Scientist: The target is an HxlR family transcriptional regulator from Pseudomonadota.

Target sequence: MRWEDLPEQQCSMARTSVVLGDRWTLVILSDVFLGVRRFDDFQKRLGISRTTLANRLKLLEEHGVLTQRQYQDKPPRSEYRLTEKGLGLYPAIIALLDWGDEHYSDAAGAPILRRHKTCGHDFHAVIHCSECGEAVHPRDVEARKRKPDDRFPEVRRGPMTYRS

Starting minibinder sequence: NQGRVEEAREEYREAARAFRESIRRNGRPLPFAQARFFNAASRMADVGFELGDDELEREAIEAFEEFFEAIR

Colleague: All structures and binding changes here come from a model's predictions, not from measurement.

Scientist: What does p.Phe38Tyr do in the binder's second helix?

Colleague: It is predicted to impair binding severely. Phe38 rests against target Asn55, Arg56 and Leu59, whereas the mutant cannot be placed reliably on the target. This spot may have no room for an added hydroxyl.

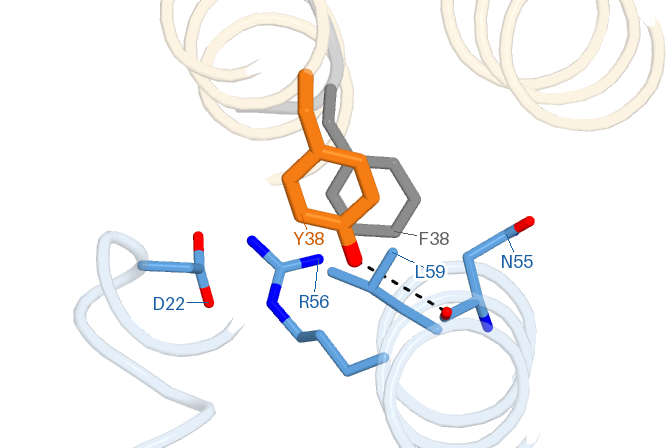
Binder p.Phe38Tyr, with the old side chain in gray, the new one in orange, and target Asp22, Asn55, Arg56 and Leu59 in blue. In every panel, a dashed line is a polar contact in that particular model; a bond that most other predictions lack is treated as absent in the text.

Scientist: And p.Glu57Gly, in the third helix?

Colleague: The modelled interaction gets weaker. Glu57 hydrogen-bonds to target Thr51, and glycine keeps no lasting contact. Losing that bond is a likely cause, though glycine may also loosen the helix.

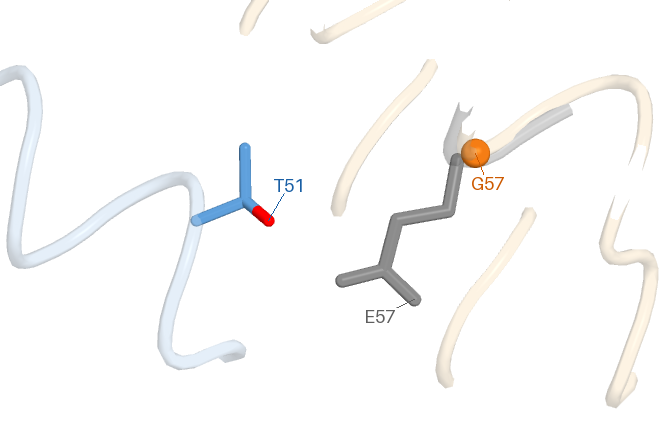
Binder p.Glu57Gly with target Thr51.

Scientist: What about p.Phe49Leu, in the second helix?

Colleague: The calculation disfavors it. Both side chains lie against target Ser49, so the contacts alone don't explain the difference.

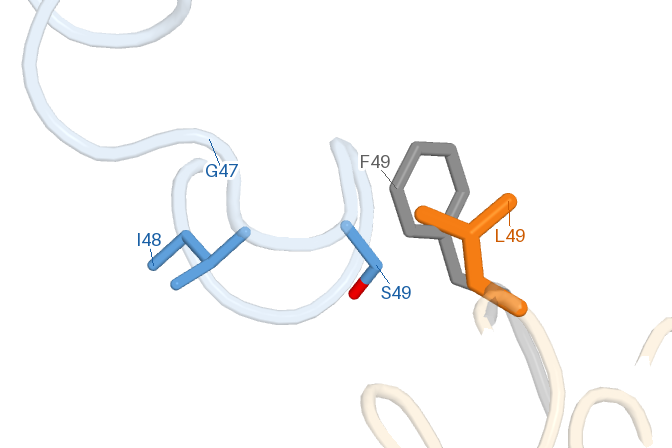
Binder p.Phe49Leu with target Gly47, Ile48 and Ser49.

Scientist: How does p.Phe64Leu fare in the third helix?

Colleague: Predicted binding is much weaker. Phe64 sits against target Thr51 and Asn55, and with leucine no dependable binding arrangement emerges. A smaller, branched side chain may be unable to replace the ring's broad face.

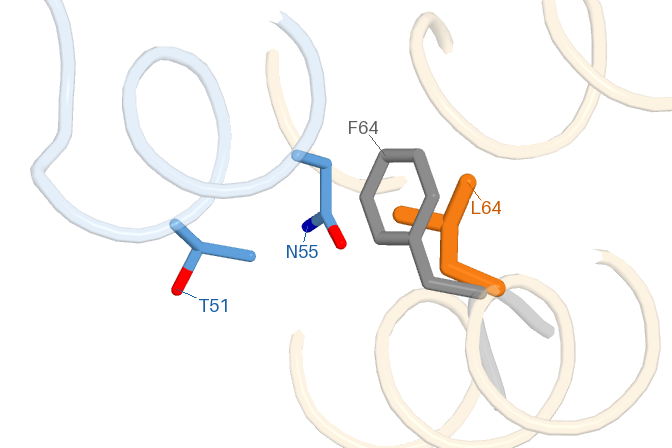
Binder p.Phe64Leu with target Thr51 and Asn55.

Scientist: What happens with p.Phe49Trp?

Colleague: The modelled interaction gets stronger, and this mutant replaces the starting design as the incumbent, the base for further mutations. Phenylalanine meets only Ser49 of a target loop, while tryptophan also covers Gly47 and Ile48. That longer reach probably helps.

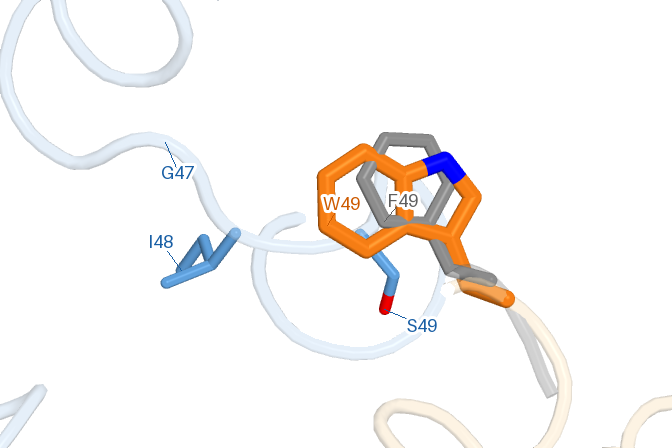
Binder p.Phe49Trp with target Gly47, Ile48 and Ser49.

Scientist: And p.Leu30Gly + p.Ala35Leu, in a loop and the second helix respectively?

Colleague: The pair is strongly disfavored by the calculation. Leu30 grazes target Glu8 and Gln9, and glycine grazes only Glu8. Ala35 lightly touches target Ser17 and Val18, while leucine presses against Ser17 and Gly21. A floppier loop or crowding by leucine could be responsible.

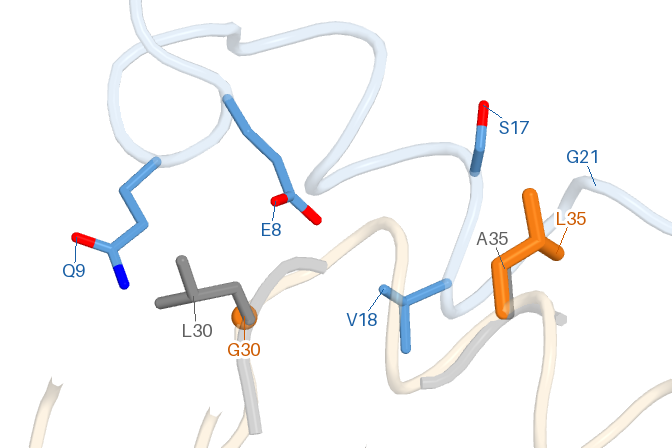
Binder p.Leu30Gly + p.Ala35Leu with target Glu8, Gln9, Ser17, Val18 and Gly21.

Scientist: What comes of p.Phe32Met + p.Phe68Ser?

Colleague: Predicted binding falls sharply. Phe32, in the second helix, contacts target Glu8 and Ala14, with a backbone hydrogen bond to Glu8. Phe68, in the third, covers target Asn55, Lys58 and Leu59. Without these rings the binder's placement is uncertain, and either loss could be the cause.

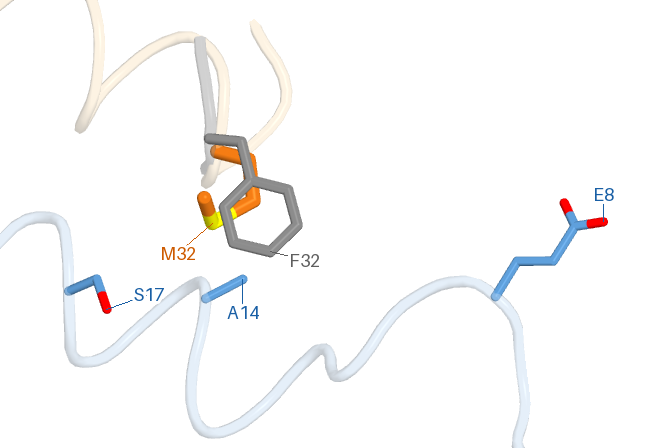
Binder p.Phe32Met with target Glu8, Ala14 and Ser17.

Scientist: What does p.Phe64Leu do now that the binder carries Trp49?

Colleague: Again the modelled interaction gets much weaker. The ring against target Thr51 and Asn55 is gone, and the complex cannot be modelled with confidence. The tryptophan apparently doesn't compensate.

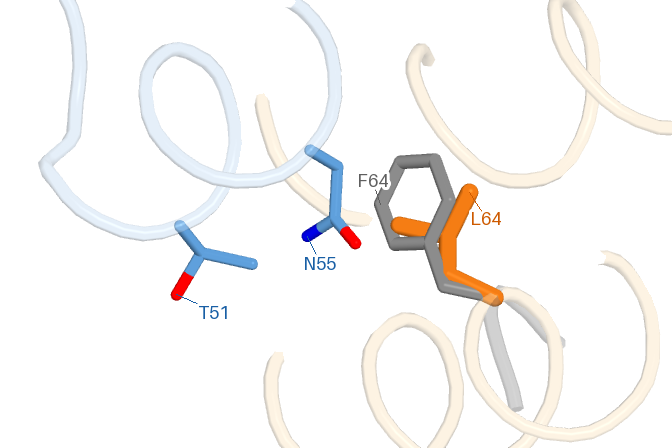
Binder p.Phe64Leu with target Thr51 and Asn55.

Scientist: How about p.Ala35Val + p.Ser42Gly, both in the second helix?

Colleague: Together they are predicted to improve binding, and both enter the incumbent. Valine settles against target Ser17 and Val18, which alanine only brushes. Glycine gives up serine's hydrogen bond to target Arg56 but keeps the backbone bond to Thr52. Binder Pro31 also gains contact with target Val18. Snugger packing is a plausible reason, but neither mutation can be credited alone.

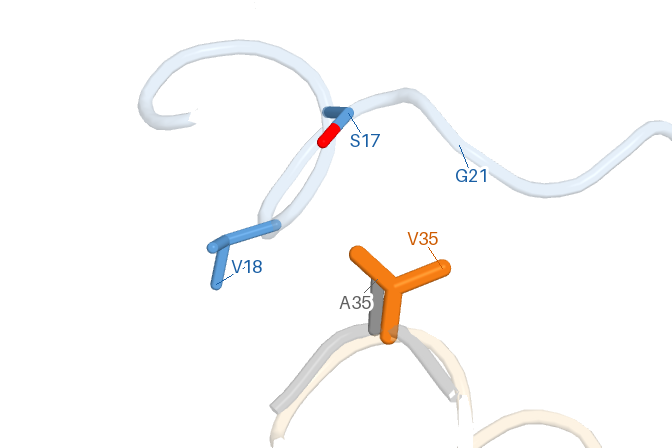
Binder p.Ala35Val with target Ser17, Val18 and Gly21.

Scientist: And p.Ile61Phe + p.Phe67Val, in the third helix?

Colleague: The calculation heavily disfavors this mutant. Ile61 skims target Thr51 and Phe67 leans on target Leu59, while neither replacement holds a steady contact. The cost may come from lost hydrophobic contact or from disturbed packing within the binder.

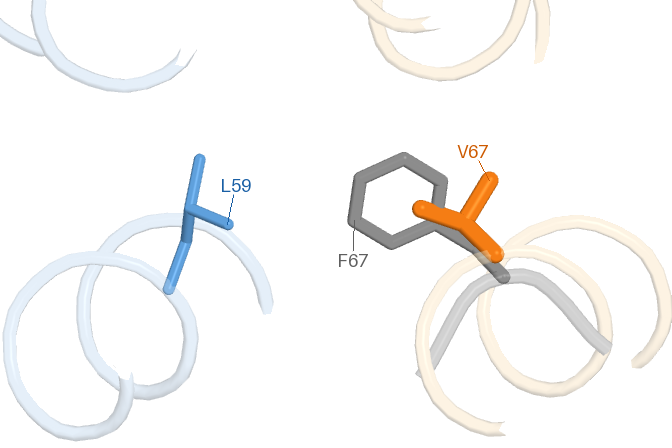
Binder p.Phe67Val with target Leu59.

Scientist: What about p.Pro31Ala + p.Phe32Tyr, where the second helix begins?

Colleague: They are predicted to impair binding greatly. Pro31 fits against target Glu8, Ala14, Arg15 and Val18; alanine loses the last two, although it adds a backbone hydrogen bond to Glu8. Tyrosine keeps target Ala14 but trades phenylalanine's Glu8 contacts for Trp3 and Leu6. Binder Leu30 also leaves target Gln9. This end of the helix seems to seat less well.

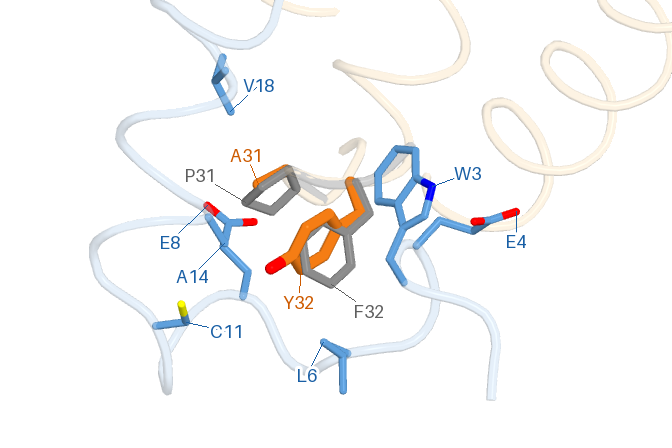
Binder p.Pro31Ala + p.Phe32Tyr with target residues including Trp3, Leu6, Glu8, Ala14 and Val18.

Scientist: How does p.Ile61Lys fare?

Colleague: The modelled interaction weakens. Lysine makes fuller contact with target Thr51 than isoleucine does, but binder Asn39 loses its hydrogen bond to target Arg56. That loss may outweigh the local gain.

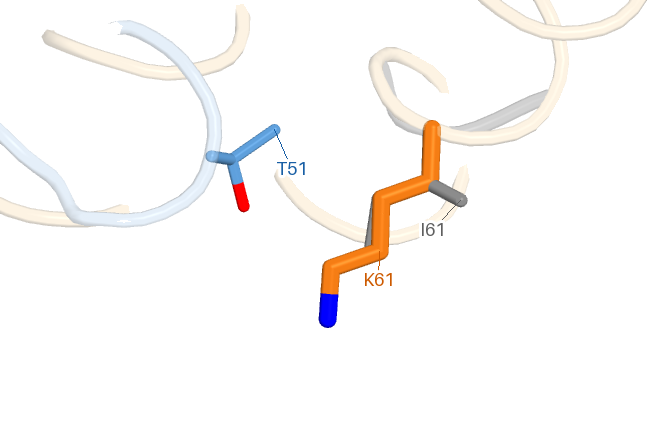
Binder p.Ile61Lys with target Thr51.

Scientist: What does p.Phe68Trp do?

Colleague: It is favored by the calculation and joins the incumbent. Both rings lie against target Lys58, Leu59 and Glu62, but tryptophan hydrogen-bonds to Asn55, which phenylalanine simply rests on. Its ring NH can donate such a bond, which may explain the gain even though binder Phe67 loses contact with target Leu59.

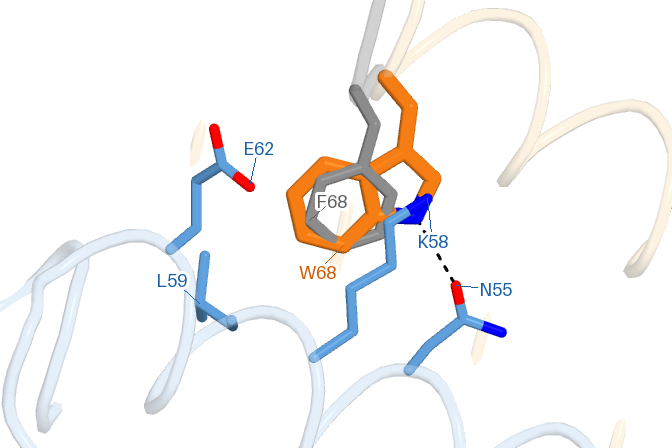
Binder p.Phe68Trp with target Asn55, Lys58, Leu59 and Glu62.

Scientist: And p.Gln34Leu + p.Asp46Tyr, in the second helix?

Colleague: Predicted binding becomes far weaker. Binder position 34 touches target Val18 either way. Asp46 contacts target Ile48 and hydrogen-bonds to Thr52 and to both the side chain and backbone of Ser49. Tyrosine lies against target Trp24 and Ile48 without those bonds. Elsewhere, binder Phe67 regains target Leu59, and binder Pro31 loses target Arg15. The missing hydrogen bonds are the likeliest cause, though the two mutations aren't separated.

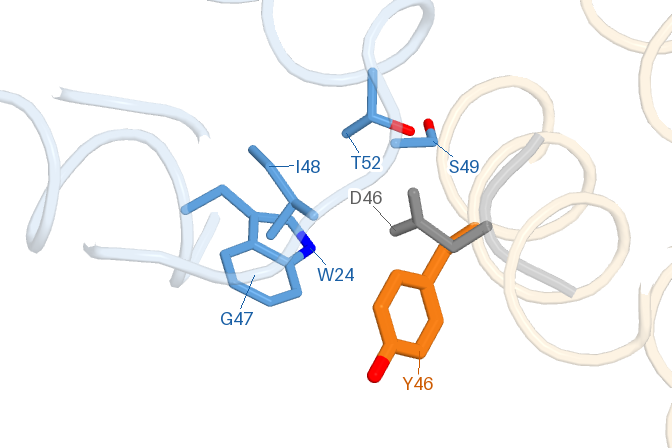
Binder p.Asp46Tyr with target Trp24, Gly47, Ile48, Ser49 and Thr52.

Scientist: What happens with p.Ala45Gln, in the same helix?

Colleague: The calculation strongly disfavors it. Ala45 sits against target Thr51, and the mutant has no reliable bound position. A space that suits a methyl group is probably too tight for glutamine.

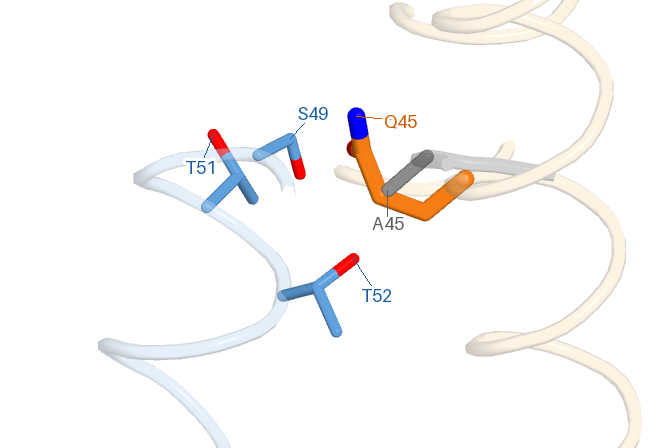
Binder p.Ala45Gln with target Ser49, Thr51 and Thr52.

Scientist: How about p.Trp49Met?

Colleague: Predicted binding is essentially unchanged, and the incumbent keeps tryptophan. Methionine loses target Gly47 but retains Ile48 and Ser49. Since phenylalanine and leucine both miss target Ile48, reaching it may matter more than having a ring.

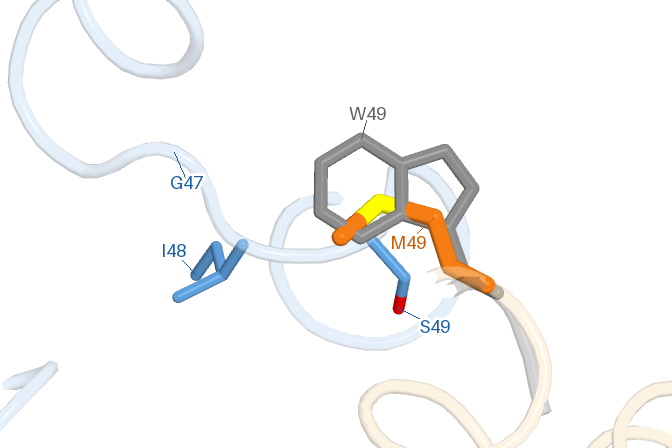
Binder p.Trp49Met with target Gly47, Ile48 and Ser49.

Scientist: And p.Trp49Met + p.Trp68Asn?

Colleague: The modelled interaction gets far weaker, with no trustworthy placement of the binder. Methionine alone makes little difference, so suspicion falls on p.Trp68Asn, at least in this combination. Asparagine can form hydrogen bonds, but is probably too small to cover target Lys58, Leu59 and Glu62 as tryptophan does.

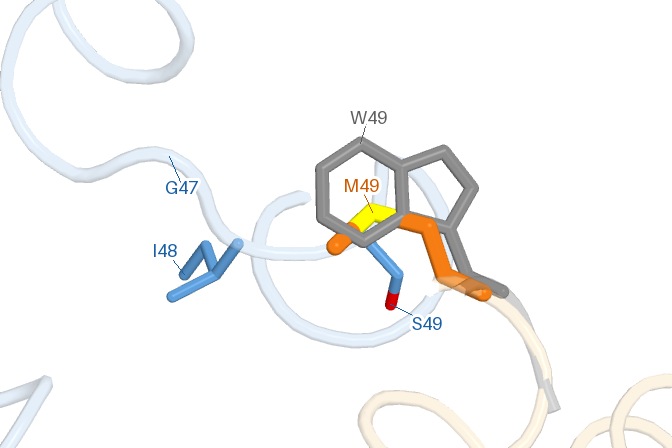
Binder p.Trp49Met with target Gly47, Ile48 and Ser49.

Scientist: Which design comes out best overall?

Colleague: The incumbent carrying p.Ala35Val + p.Ser42Gly + p.Phe49Trp + p.Phe68Trp. It is predicted to bind far better than the start, with a confidently modelled interface.

Final sequence: NQGRVEEAREEYREAARAFRESIRRNGRPLPFAQVRFFNAAGRMADVGWELGDDELEREAIEAFEEFWEAIR

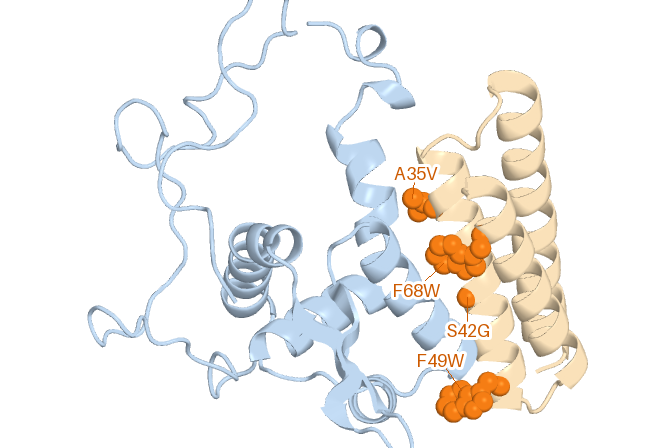
The final complex, with the target in pale blue, the binder in pale orange, and side chains that differ from the start as orange spheres.

Scientist: So what does this target want from a binder?

Colleague: The predictions favor two helices that combine broad rings, compact side chains and well-placed hydrogen bonds. The binder's second helix begins with Pro31 and Phe32 against target Glu8 and Ala14. Binder Val35, against target Ser17 and Val18, is favored together with binder Gly42. Further along, position 49 does best with a side chain that reaches target Ile48, either tryptophan or methionine.

Around target Asn55, the favored binder residues are aromatic: Phe38, Phe64 and a hydrogen-bonding Trp68. The polar links to keep run from binder Asn39 to target Gly21 and Arg56, from binder Asp46 to target Ser49 and Thr52, and from binder Glu57 to target Thr51.

In the binder, the predictions argue against a hydroxyl on the ring at 38, glutamine's bulk at 45, leucine at 49 or 64, glycine at 57 and lysine at 61. Small polar residues at 68 and tyrosine at 46 also look costly, though that evidence comes only from paired mutations.